Fitting a nanobody to the N-terminal domain of DjlA

A protein surface that mixes charged and oily side chains poses two problems at once. Its charges need partners or water, while its oily patches need close-fitting cover. The target here, a DjlA N-terminal domain-containing co-chaperone from Bacteroidota, offers such a mixture on a largely helical site.

Target sequence: MSTSPKGRSIKLEHFANLVALAYSDNFLDEQEQAFLSERAEEYGLPADEVQKLIKTADELKFIVPLNEEEKEEQLSDIVYMAMIDGDVHEKEYQLCLAIAEKLGFRKKDLDYVIELTKKLWS

Starting nanobody: QVQLQESGGGLVQAGGSLRLSCVASGRTYHILAMVWFRQAPGKERKFVAAIIRRHTRSAESVKGRFTISRDNAKNTVHLQMNSLKPEDTAVYYCHSDDFRNRASYWGKGTQVTVSS

The predicted pose of the binder on its target:
């Protein structure tokens, strides 16, 4: 990432990776922008920082955390952000899968985290 | 590969407090969730509270009274139990899921007895 860190929270760093990957085809469609904004608000992220990240999505790069605990924490956070009432819609699932694979997880790892989250939050 | 050990149970009067601990040891770096269950005499084991990394949830019957927290540096999960009632009397079990190994683990349980 070419910009200096400003002491972003861990949650905001995970969100930035989500934005970077959603932008990967040089485009954020209206559904992706709505998803990102809704999940960020429900997750309690600062609205001004969220809009800044969405506006500058073309400058963001996906950053793979150095250690396994941080990768697992990011996976948990993206699943939590994607689930409103215990379910993940298809577009949200595909974005979660893309992030999971970038972090070095397999589809079955993501599916298990989703099922565990459903079990415990349903 | 993972061992769970509960502590902190005991006898307490109604209205009192207890703090349970569950320490995970062994190959713990893939443990995603840690969960407290309880089993009252003659009843089935019931969910109490869970933590998935830093996200927590509690059963409605204990909401506002019990708080789950996690100390990642020590692989320890705590259950702070306040305003205890006789109906909280049970054996409390710690449970974990290791998502990479598809394995789950149970502790041996710790007895909590709340007297009138």
């Amino acid at each position: 990432m070419s910009t200096s860190p400003k002491g972003r929270s861990i949650k905001l760093e995970h969100f930035a990776n989500l934005v970077a990957l959603a932008y990967s085809d040089n485009f954020l469609d209206e559904q992706e922008q709505a998803f990102l904004s809704e999940r960020a608000e429900e997750y309690g992220l600062p609205a001004d920082e969220v809009q800044k990240l969405i506006k500058t999505a073309d400058e963001l790069k996906f950053i793979v955390p150095l250690n396994e605990e941080e990768k697992e924490e990011q996976l948990s956070d993206i699943v939590y952000m994607a689930m409103i009432d215990g379910d993940v819609h298809e577009k949200e699932y595909q974005l979660c899968l893309a992030i999971a694979e970038k972090l070095g997880f397999r589809k079955k790892d993501l599916d298990y985290v989703i099922e565990l989250t459903k079990k415990l939050w349903s | 590969q993972v061992q769970l050990q509960e502590s902190g149970g005991g006898l307490v009067q109604a209205g009192g407090s207890l703090r349970l601990s569950c320490v995970a040891s062994g190959r713990t770096y893939h443990i995603l969730a840690m969960v407290w269950f309880r089993q009252a005499p003659g009843k089935e084991r019931k969910f109490v509270a869970a933590i998935i990394r830093r996200h927590t949830r509690s059963a409605e019957s204990v909401k506002g009274r019990f708080t789950i927290s996690r100390d990642n540096a020590k692989n320890t999960v705590h259950l702070q139990m306040n305003s205890l009632k006789p109906e909280d009397t049970a054996v409390y079990y710690c449970h974990s899921d290791d998502f990479r190994n598809r394995a789950s683990y149970w502790g041996k349980g710790t007895q909590v007895t709340v007297s009138s």

Residues are numbered sequentially along each chain, not by an antibody scheme. Every structure and verdict here is computed, and none is measured at the bench. Each step edits the nanobody, starting from the best design so far, and is compared with that design.

We begin in CDR2 with asparagine in place of Arg57, which hydrogen-bonds to the backbone of the target's Leu120 and rests on Leu120 and Trp121. Computed binding goes up, and the edit is kept. Asn57 retains the hydrogen bond and the Trp121 contact, suggesting that a short, neutral side chain can do this job without arginine's flexibility or charge.

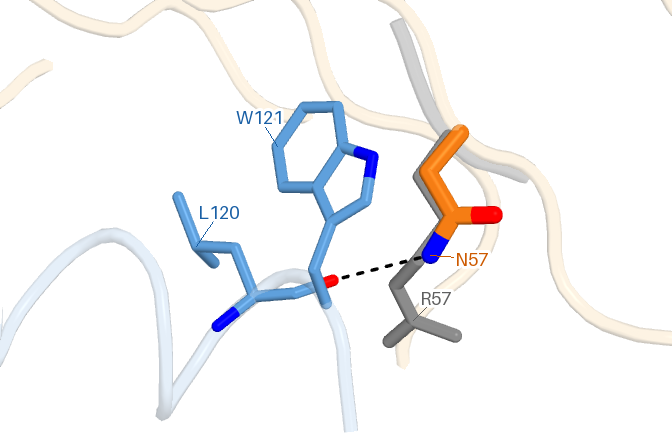
Arg57 to asparagine beside the target's Leu120 and Trp121, with the old side chain gray, the new one orange and target residues blue. Only one of the repeated predictions is pictured each time, with dashes for its possible hydrogen bonds; some don't hold up in repeat predictions, and the text doesn't count them.

The next step puts glycine in place of Arg53 and leucine in place of Phe99. The arginine forms salt bridges with the target's Glu69 and Glu72, while the CDR3 phenylalanine lies against Glu72, Phe105, Tyr112 and Val113. The pair is predicted to be tolerated, with no gain, and is not kept. Gly53 merely grazes the target, and Leu99 touches Asp109, Tyr112 and Val113. Either both losses are affordable or one edit offsets the other.

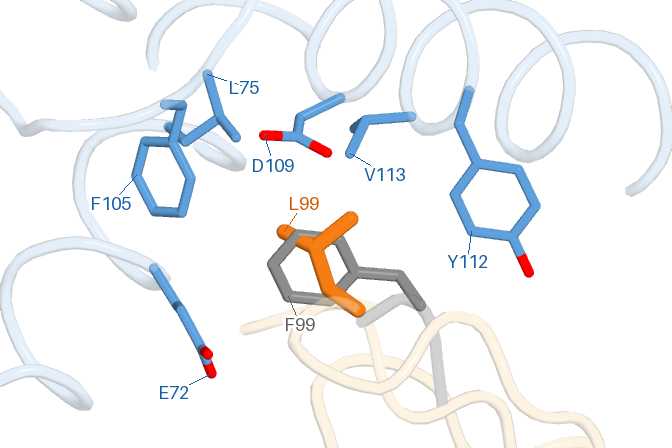
Phe99 to leucine among target residues including Glu72, Phe105, Tyr112 and Val113.

Now comes leucine in place of Arg53 alone, which also leans on the target's Glu73. This is a poorer predicted binder and is dropped. The model finds no reliable pose. Since glycine was tolerated, the trouble may be an oily group among carboxylates more than the missing salt bridges.

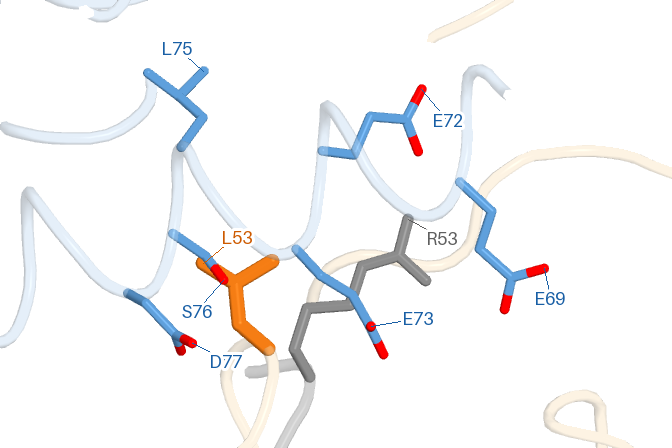
Arg53 to leucine, laid onto the earlier pose near the target's Glu69, Glu72 and Glu73.

In CDR1 we try phenylalanine in place of Ala33, which just brushes the target's Leu116 and Leu120. The calculation disfavors it, so alanine stays. No dependable pose emerges; perhaps the rigid ring is too bulky for the space.

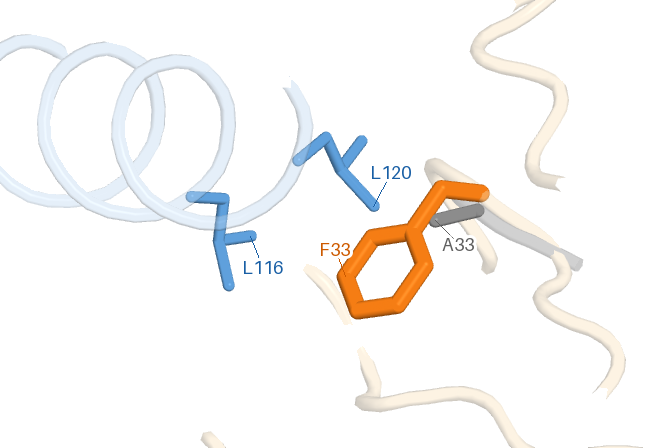
Ala33 to phenylalanine near the target's Leu116 and Leu120.

Two edits follow: phenylalanine in place of Tyr29, which hardly reaches the target's Glu72, and lysine in place of Asn57, the partner of the Leu120 backbone. Computed binding goes down, and both are discarded. The pose is uncertain. Lysine's long, charged chain may share arginine's drawbacks, but the lost tyrosine hydroxyl could also matter.

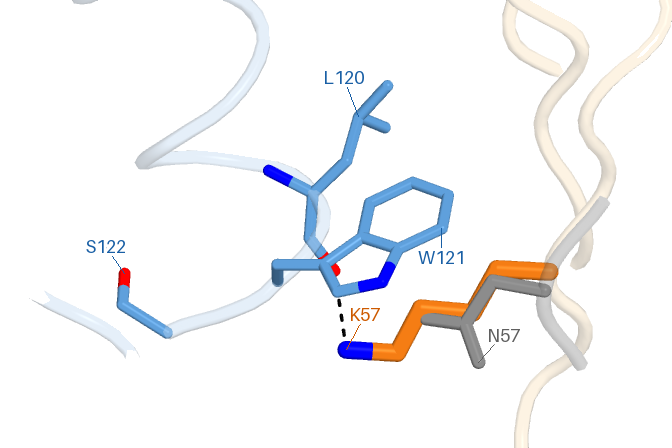
Asn57 to lysine beside the target's Leu120, Trp121 and Ser122.

In CDR3, tyrosine goes in place of Arg102 and arginine in place of Ala103. Arg102 hydrogen-bonds to the backbone of the target's Lys108 and touches Tyr112, while Ala103 has no lasting contact. The result is a better predicted binder and becomes the best design so far. Tyr102 hydrogen-bonds to the target's Arg106 and Asp109 and lies against Lys108 and Tyr112; Arg103 only skims Tyr112. A neutral, polar ring plausibly suits these basic neighbors better than another positive charge, though the edits are not tested separately.

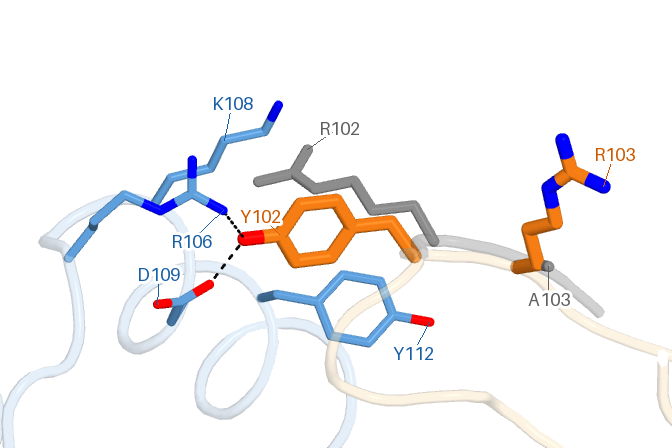
Arg102 to tyrosine and Ala103 to arginine, with the target's Arg106, Lys108, Asp109 and Tyr112.

Next we combine aspartate in place of Asn57 with methionine in place of Phe99. The asparagine still holds the target's Leu120 backbone, and the phenylalanine touches Glu72, Leu75, Phe105, Asp109 and Val113. The combination is predicted to be severely damaging and is rejected. No credible pose remains. Aspartate cannot donate a side-chain hydrogen bond to a backbone carbonyl as asparagine can, and methionine is floppier than a ring, so either could be responsible.

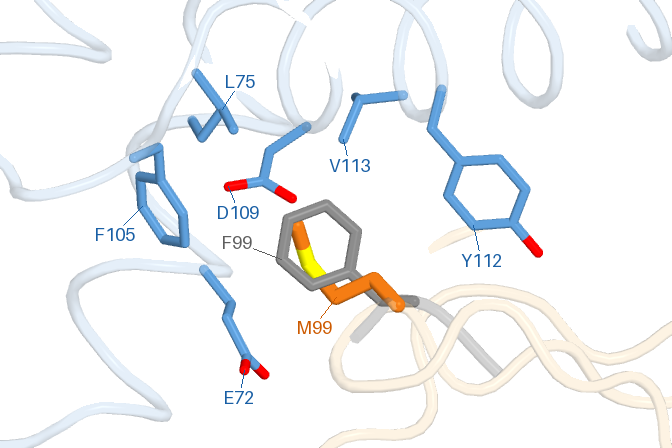
Phe99 to methionine among target residues including Leu75, Phe105 and Val113.

Another step places leucine in place of both Ile52, which contacts the target's Thr117, Leu120 and Trp121, and Phe99, with the same neighbors as before. The calculation favors this design, and both edits carry forward. Leu52 meets Leu116 and Trp121, and Leu99 meets Glu72, Phe105, Asp109 and Tyr112. The binder's Arg53 also gains salt bridges to the target's Glu69 and Glu73. Reshaping two oily side chains may seat the loops better, although neither can claim the credit alone.

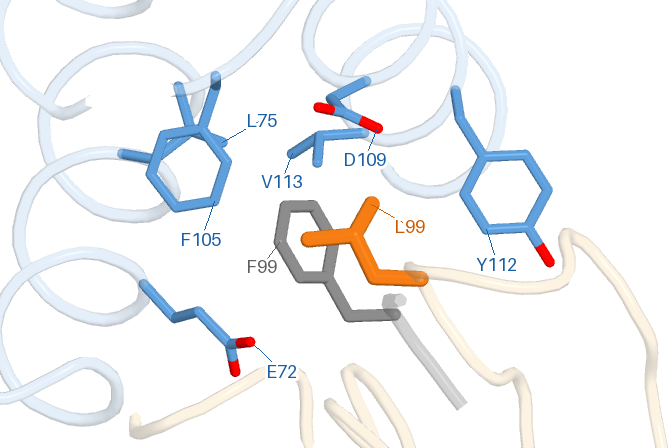
Phe99 to leucine, with target residues including Glu72, Phe105, Asp109 and Tyr112.

What about glutamine in place of Leu99, which now covers the target's Phe105 and its neighbors? Computed binding falls steeply, so leucine stays. Gln99 touches only Tyr112, and the binder's Leu32, Val35 and Leu52 each lose a hydrophobic contact. The two side chains are similar in size, which points to polarity as the problem: an amide is costly to bury.

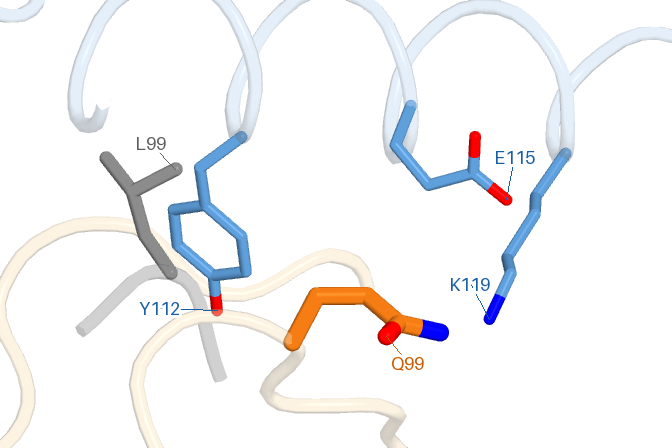
Leu99 to glutamine, with the old binder laid onto the new pose near the target's Tyr112, Glu115 and Lys119.

Back in CDR1, valine goes in place of Leu32, which nestles against the target's Tyr112, Val113 and Leu116. The variant is a poorer predicted binder and is set aside. Val32 makes no stable contact, and the binder's Asp97 loses its hydrogen bond to the target's Tyr112. Valine, one carbon smaller, may be too short to reach.

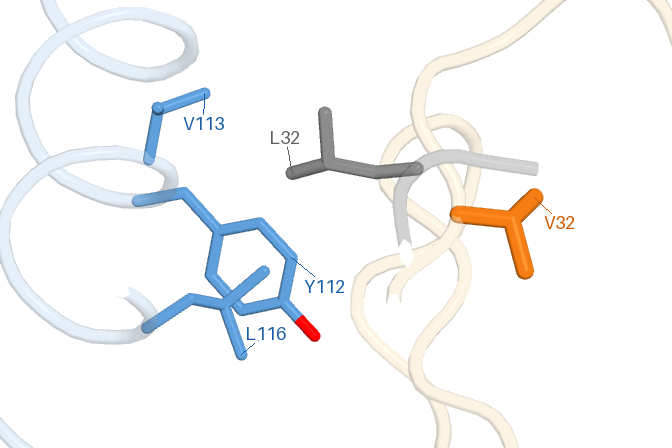
Leu32 to valine beside the target's Tyr112, Val113 and Leu116.

We then try alanine in place of Leu52, which touches the target's Leu116 and Trp121, with leucine in place of Tyr102, which contacts Lys108 and Tyr112 and hydrogen-bonds to Asp109. The calculation strongly disfavors the pair, and neither is kept. The model cannot settle on a pose. Losing oily bulk at one position and a polar ring at the other may loosen two loops at once.

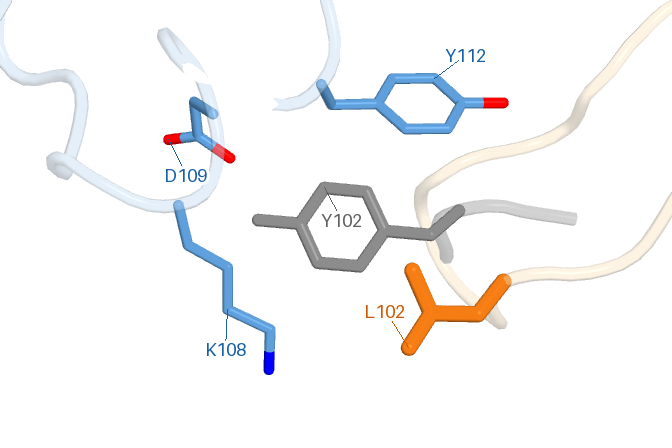
Tyr102 to leucine, laid onto the earlier pose by the target's Lys108, Asp109 and Tyr112.

The following step has lysine in place of His30, which hydrogen-bonds to the target's Glu72, and tyrosine in place of Thr56, which grazes Trp121. It is predicted to be damaging and goes no further. Lys30 touches Glu72 without a hydrogen bond or salt bridge, Tyr56 scarcely reaches Leu120, and the binder's Leu32 and Val35 lose contacts. Opposite charges apparently need suitable geometry to pair, though the tyrosine may share the blame.

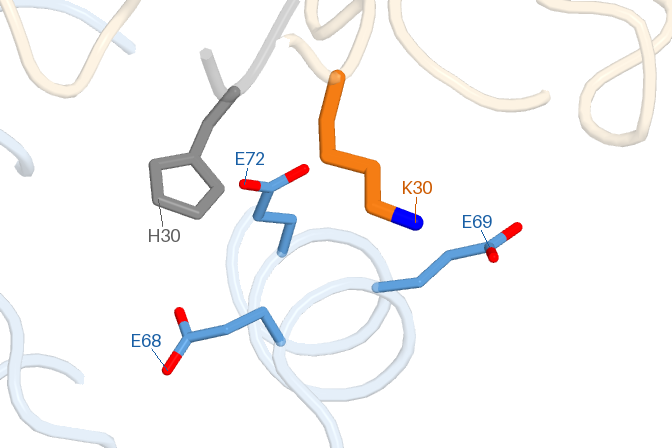
His30 to lysine near the target's Glu68, Glu69 and Glu72.

Now leucine goes in place of Ala33, at the edge of the target's Leu116 and Leu120, and phenylalanine in place of Tyr102, the partner of Asp109. Computed binding is essentially unchanged, and the best design so far stands. The pose shifts: Leu33 meets the target's Lys119 and Leu120, while Phe102 loses steady contact. New packing, including that of the binder's Ile31, may balance what is lost.

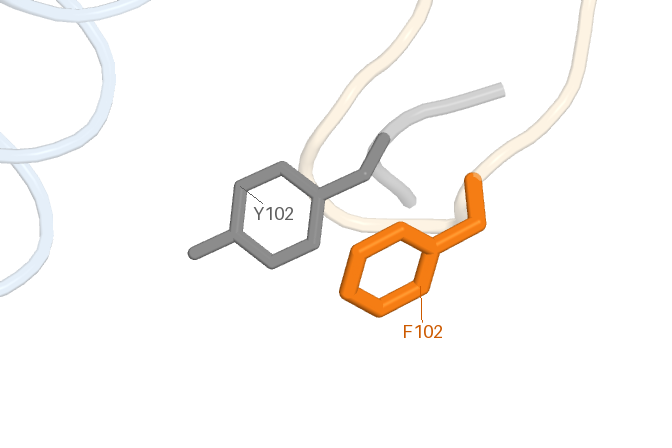
Tyr102 to phenylalanine, with the old binder laid onto the new pose and no target residue close enough to draw.

We return to CDR2 with threonine in place of Arg53, which by now bridges to the target's Glu69, Glu72 and Glu73. The edit is predicted to be tolerated but brings no advantage, so arginine remains. Thr53 rests on Glu73 and hydrogen-bonds to Ser76. Exposed salt bridges often yield little once the cost of shedding water is paid, which may explain why a small polar residue does as well.

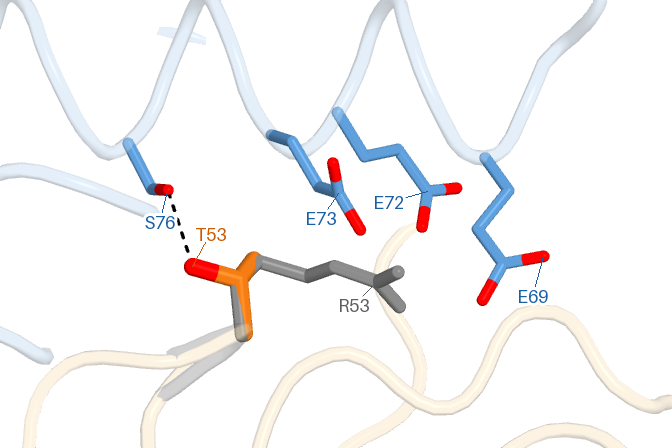
Arg53 to threonine with the target's Glu69, Glu72, Glu73 and Ser76.

Next come phenylalanine in place of Ile31, which has no steady contact, and glutamate in place of His55, which hydrogen-bonds to the target's Asp77 amid Tyr43, Tyr80 and Trp121. This is a much poorer predicted binder and is abandoned. Phe31 makes no steady contact either, while Glu55 keeps Tyr80 and Trp121 but loses Tyr43 and Asp77. Repulsion between carboxylates is a likely cause, though not an isolated one.

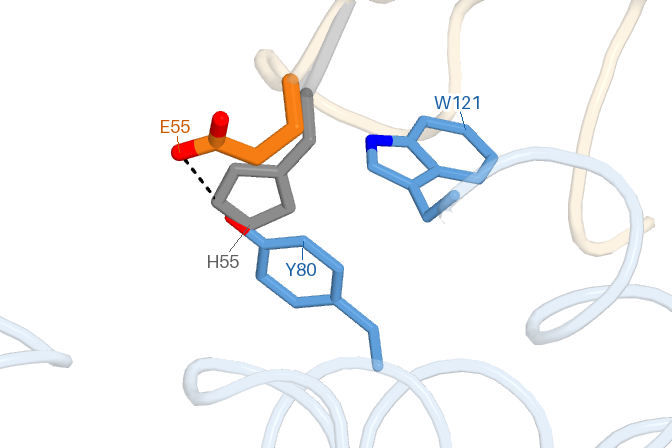
His55 to glutamate, with the old binder laid onto the new pose beside the target's Tyr80 and Trp121.

Another pair is proline in place of Leu32 and arginine in place of Leu99, two residues that together cover the target's Phe105, Tyr112, Val113 and Leu116. Computed binding drops sharply, and both leucines stay. There is no trustworthy pose. Proline may distort CDR1, and arginine brings charge to a spot where even glutamine fared badly.

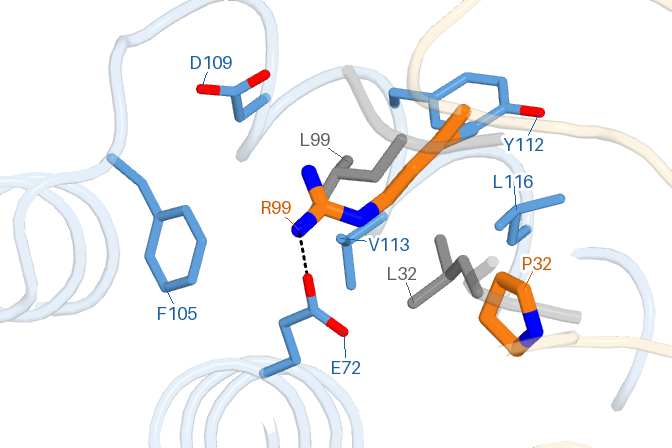
Leu99 to arginine and Leu32 to proline, with target residues including Phe105, Tyr112, Val113 and Leu116.

Proline in place of Leu32 appears again, now with glycine in place of Arg103, which only skims the target's Tyr112. This too is predicted to be highly damaging and is rejected. Neither new residue holds a contact, and the binder's Asp97 loses its bond to Tyr112. Proline, common to both variants, is the likelier cause, though glycine could also slacken CDR3.

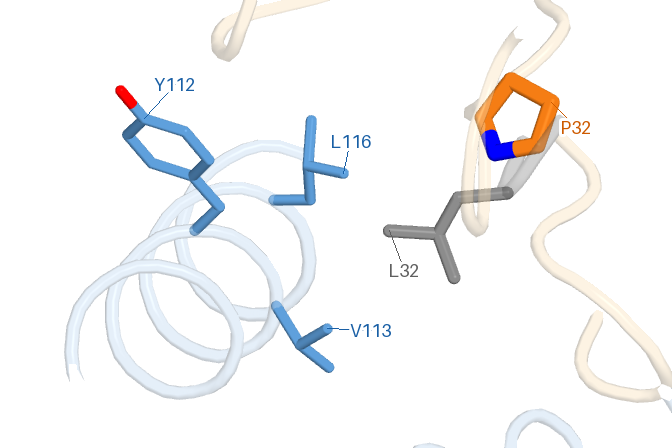
Leu32 to proline near the target's Tyr112, Val113 and Leu116.

A single edit puts glycine in place of Arg54, which forms salt bridges with the target's Glu73 and Asp77. The calculation disfavors it heavily, so arginine is retained. Gly54 has no stable contact, and the binder's Arg53 also loses its bridges to Glu72 and Glu73. Unlike its neighbor, Arg54 seems to anchor this loop on the acidic helix.

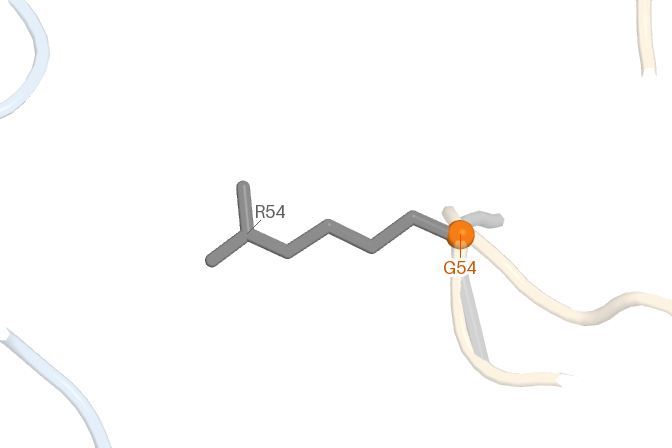
Arg54 to glycine, with the old binder laid onto the new pose and no target residue near enough to draw.

We also try isoleucine in place of Leu32, still against the target's Tyr112, Val113 and Leu116, with glutamine in place of Asp98, which brushes Tyr112. The pair is predicted to be advantageous and is kept. Ile32 touches Glu72 instead, and Gln98 remains peripheral. Elsewhere, the binder's Phe47 meets the target's Leu120, and its Arg100 gains hydrogen bonds with Gly104 and Asp109. Removing a negative charge near an acidic surface may help, but the edited residues' own contacts do not explain the gain.

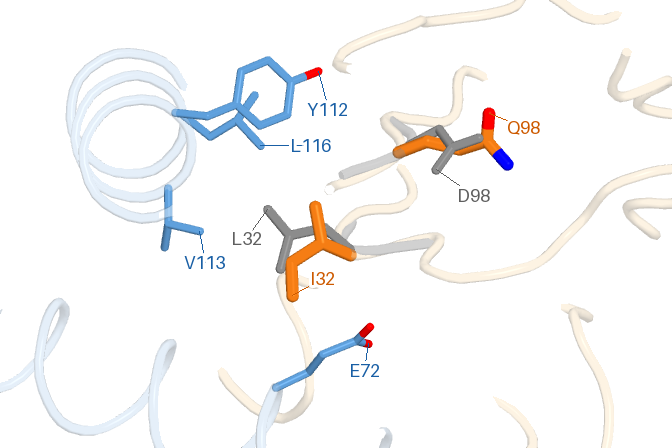
Leu32 to isoleucine and Asp98 to glutamine, with the target's Glu72, Tyr112, Val113 and Leu116.

That design is the best overall, a far better predicted binder than the start, with a confidently modelled interface. It carries Ile32, Leu52, Asn57, Gln98, Leu99, Tyr102 and Arg103.

Final nanobody: QVQLQESGGGLVQAGGSLRLSCVASGRTYHIIAMVWFRQAPGKERKFVAAILRRHTNSAESVKGRFTISRDNAKNTVHLQMNSLKPEDTAVYYCHSDQLRNYRSYWGKGTQVTVSS

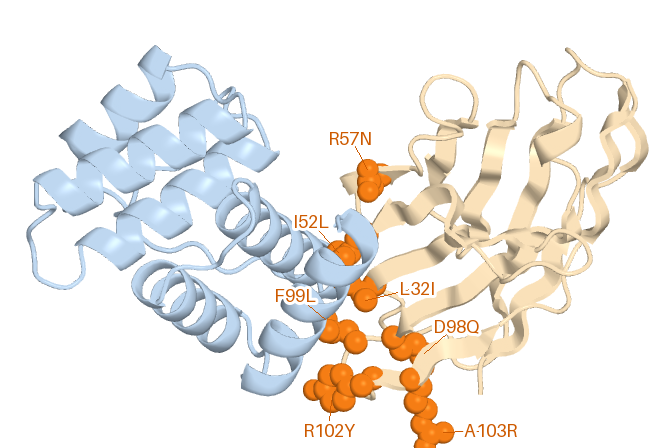
The final complex, with the target pale blue, the binder pale orange and side chains that differ from the start as orange spheres.

The predictions favor a binder that meets this target's acids with well-placed partners. Binder Arg54 faces the target's Glu73, His55 bonds to Asp77 among aromatic rings, His30 bonds to Glu72, and Arg100 pairs with Glu68 and Asp109. Binder position 53 accepts arginine or a small polar residue. Neutral polar groups suit two other spots: Asn57 at the target's Leu120 backbone and Tyr102 beside its Lys108 and Asp109.

The oily patches call for hydrophobic side chains: Leu99 on the target's Phe105, Leu52 on its Leu116 and Trp121, and leucine or isoleucine at binder position 32. The calculations argue against glutamine at 99, valine at 32, phenylalanine at 33, leucine at 53 and glycine at 54. On weaker evidence from paired edits, they also discourage proline at 32, glutamate at 55, and lysine or aspartate at 57.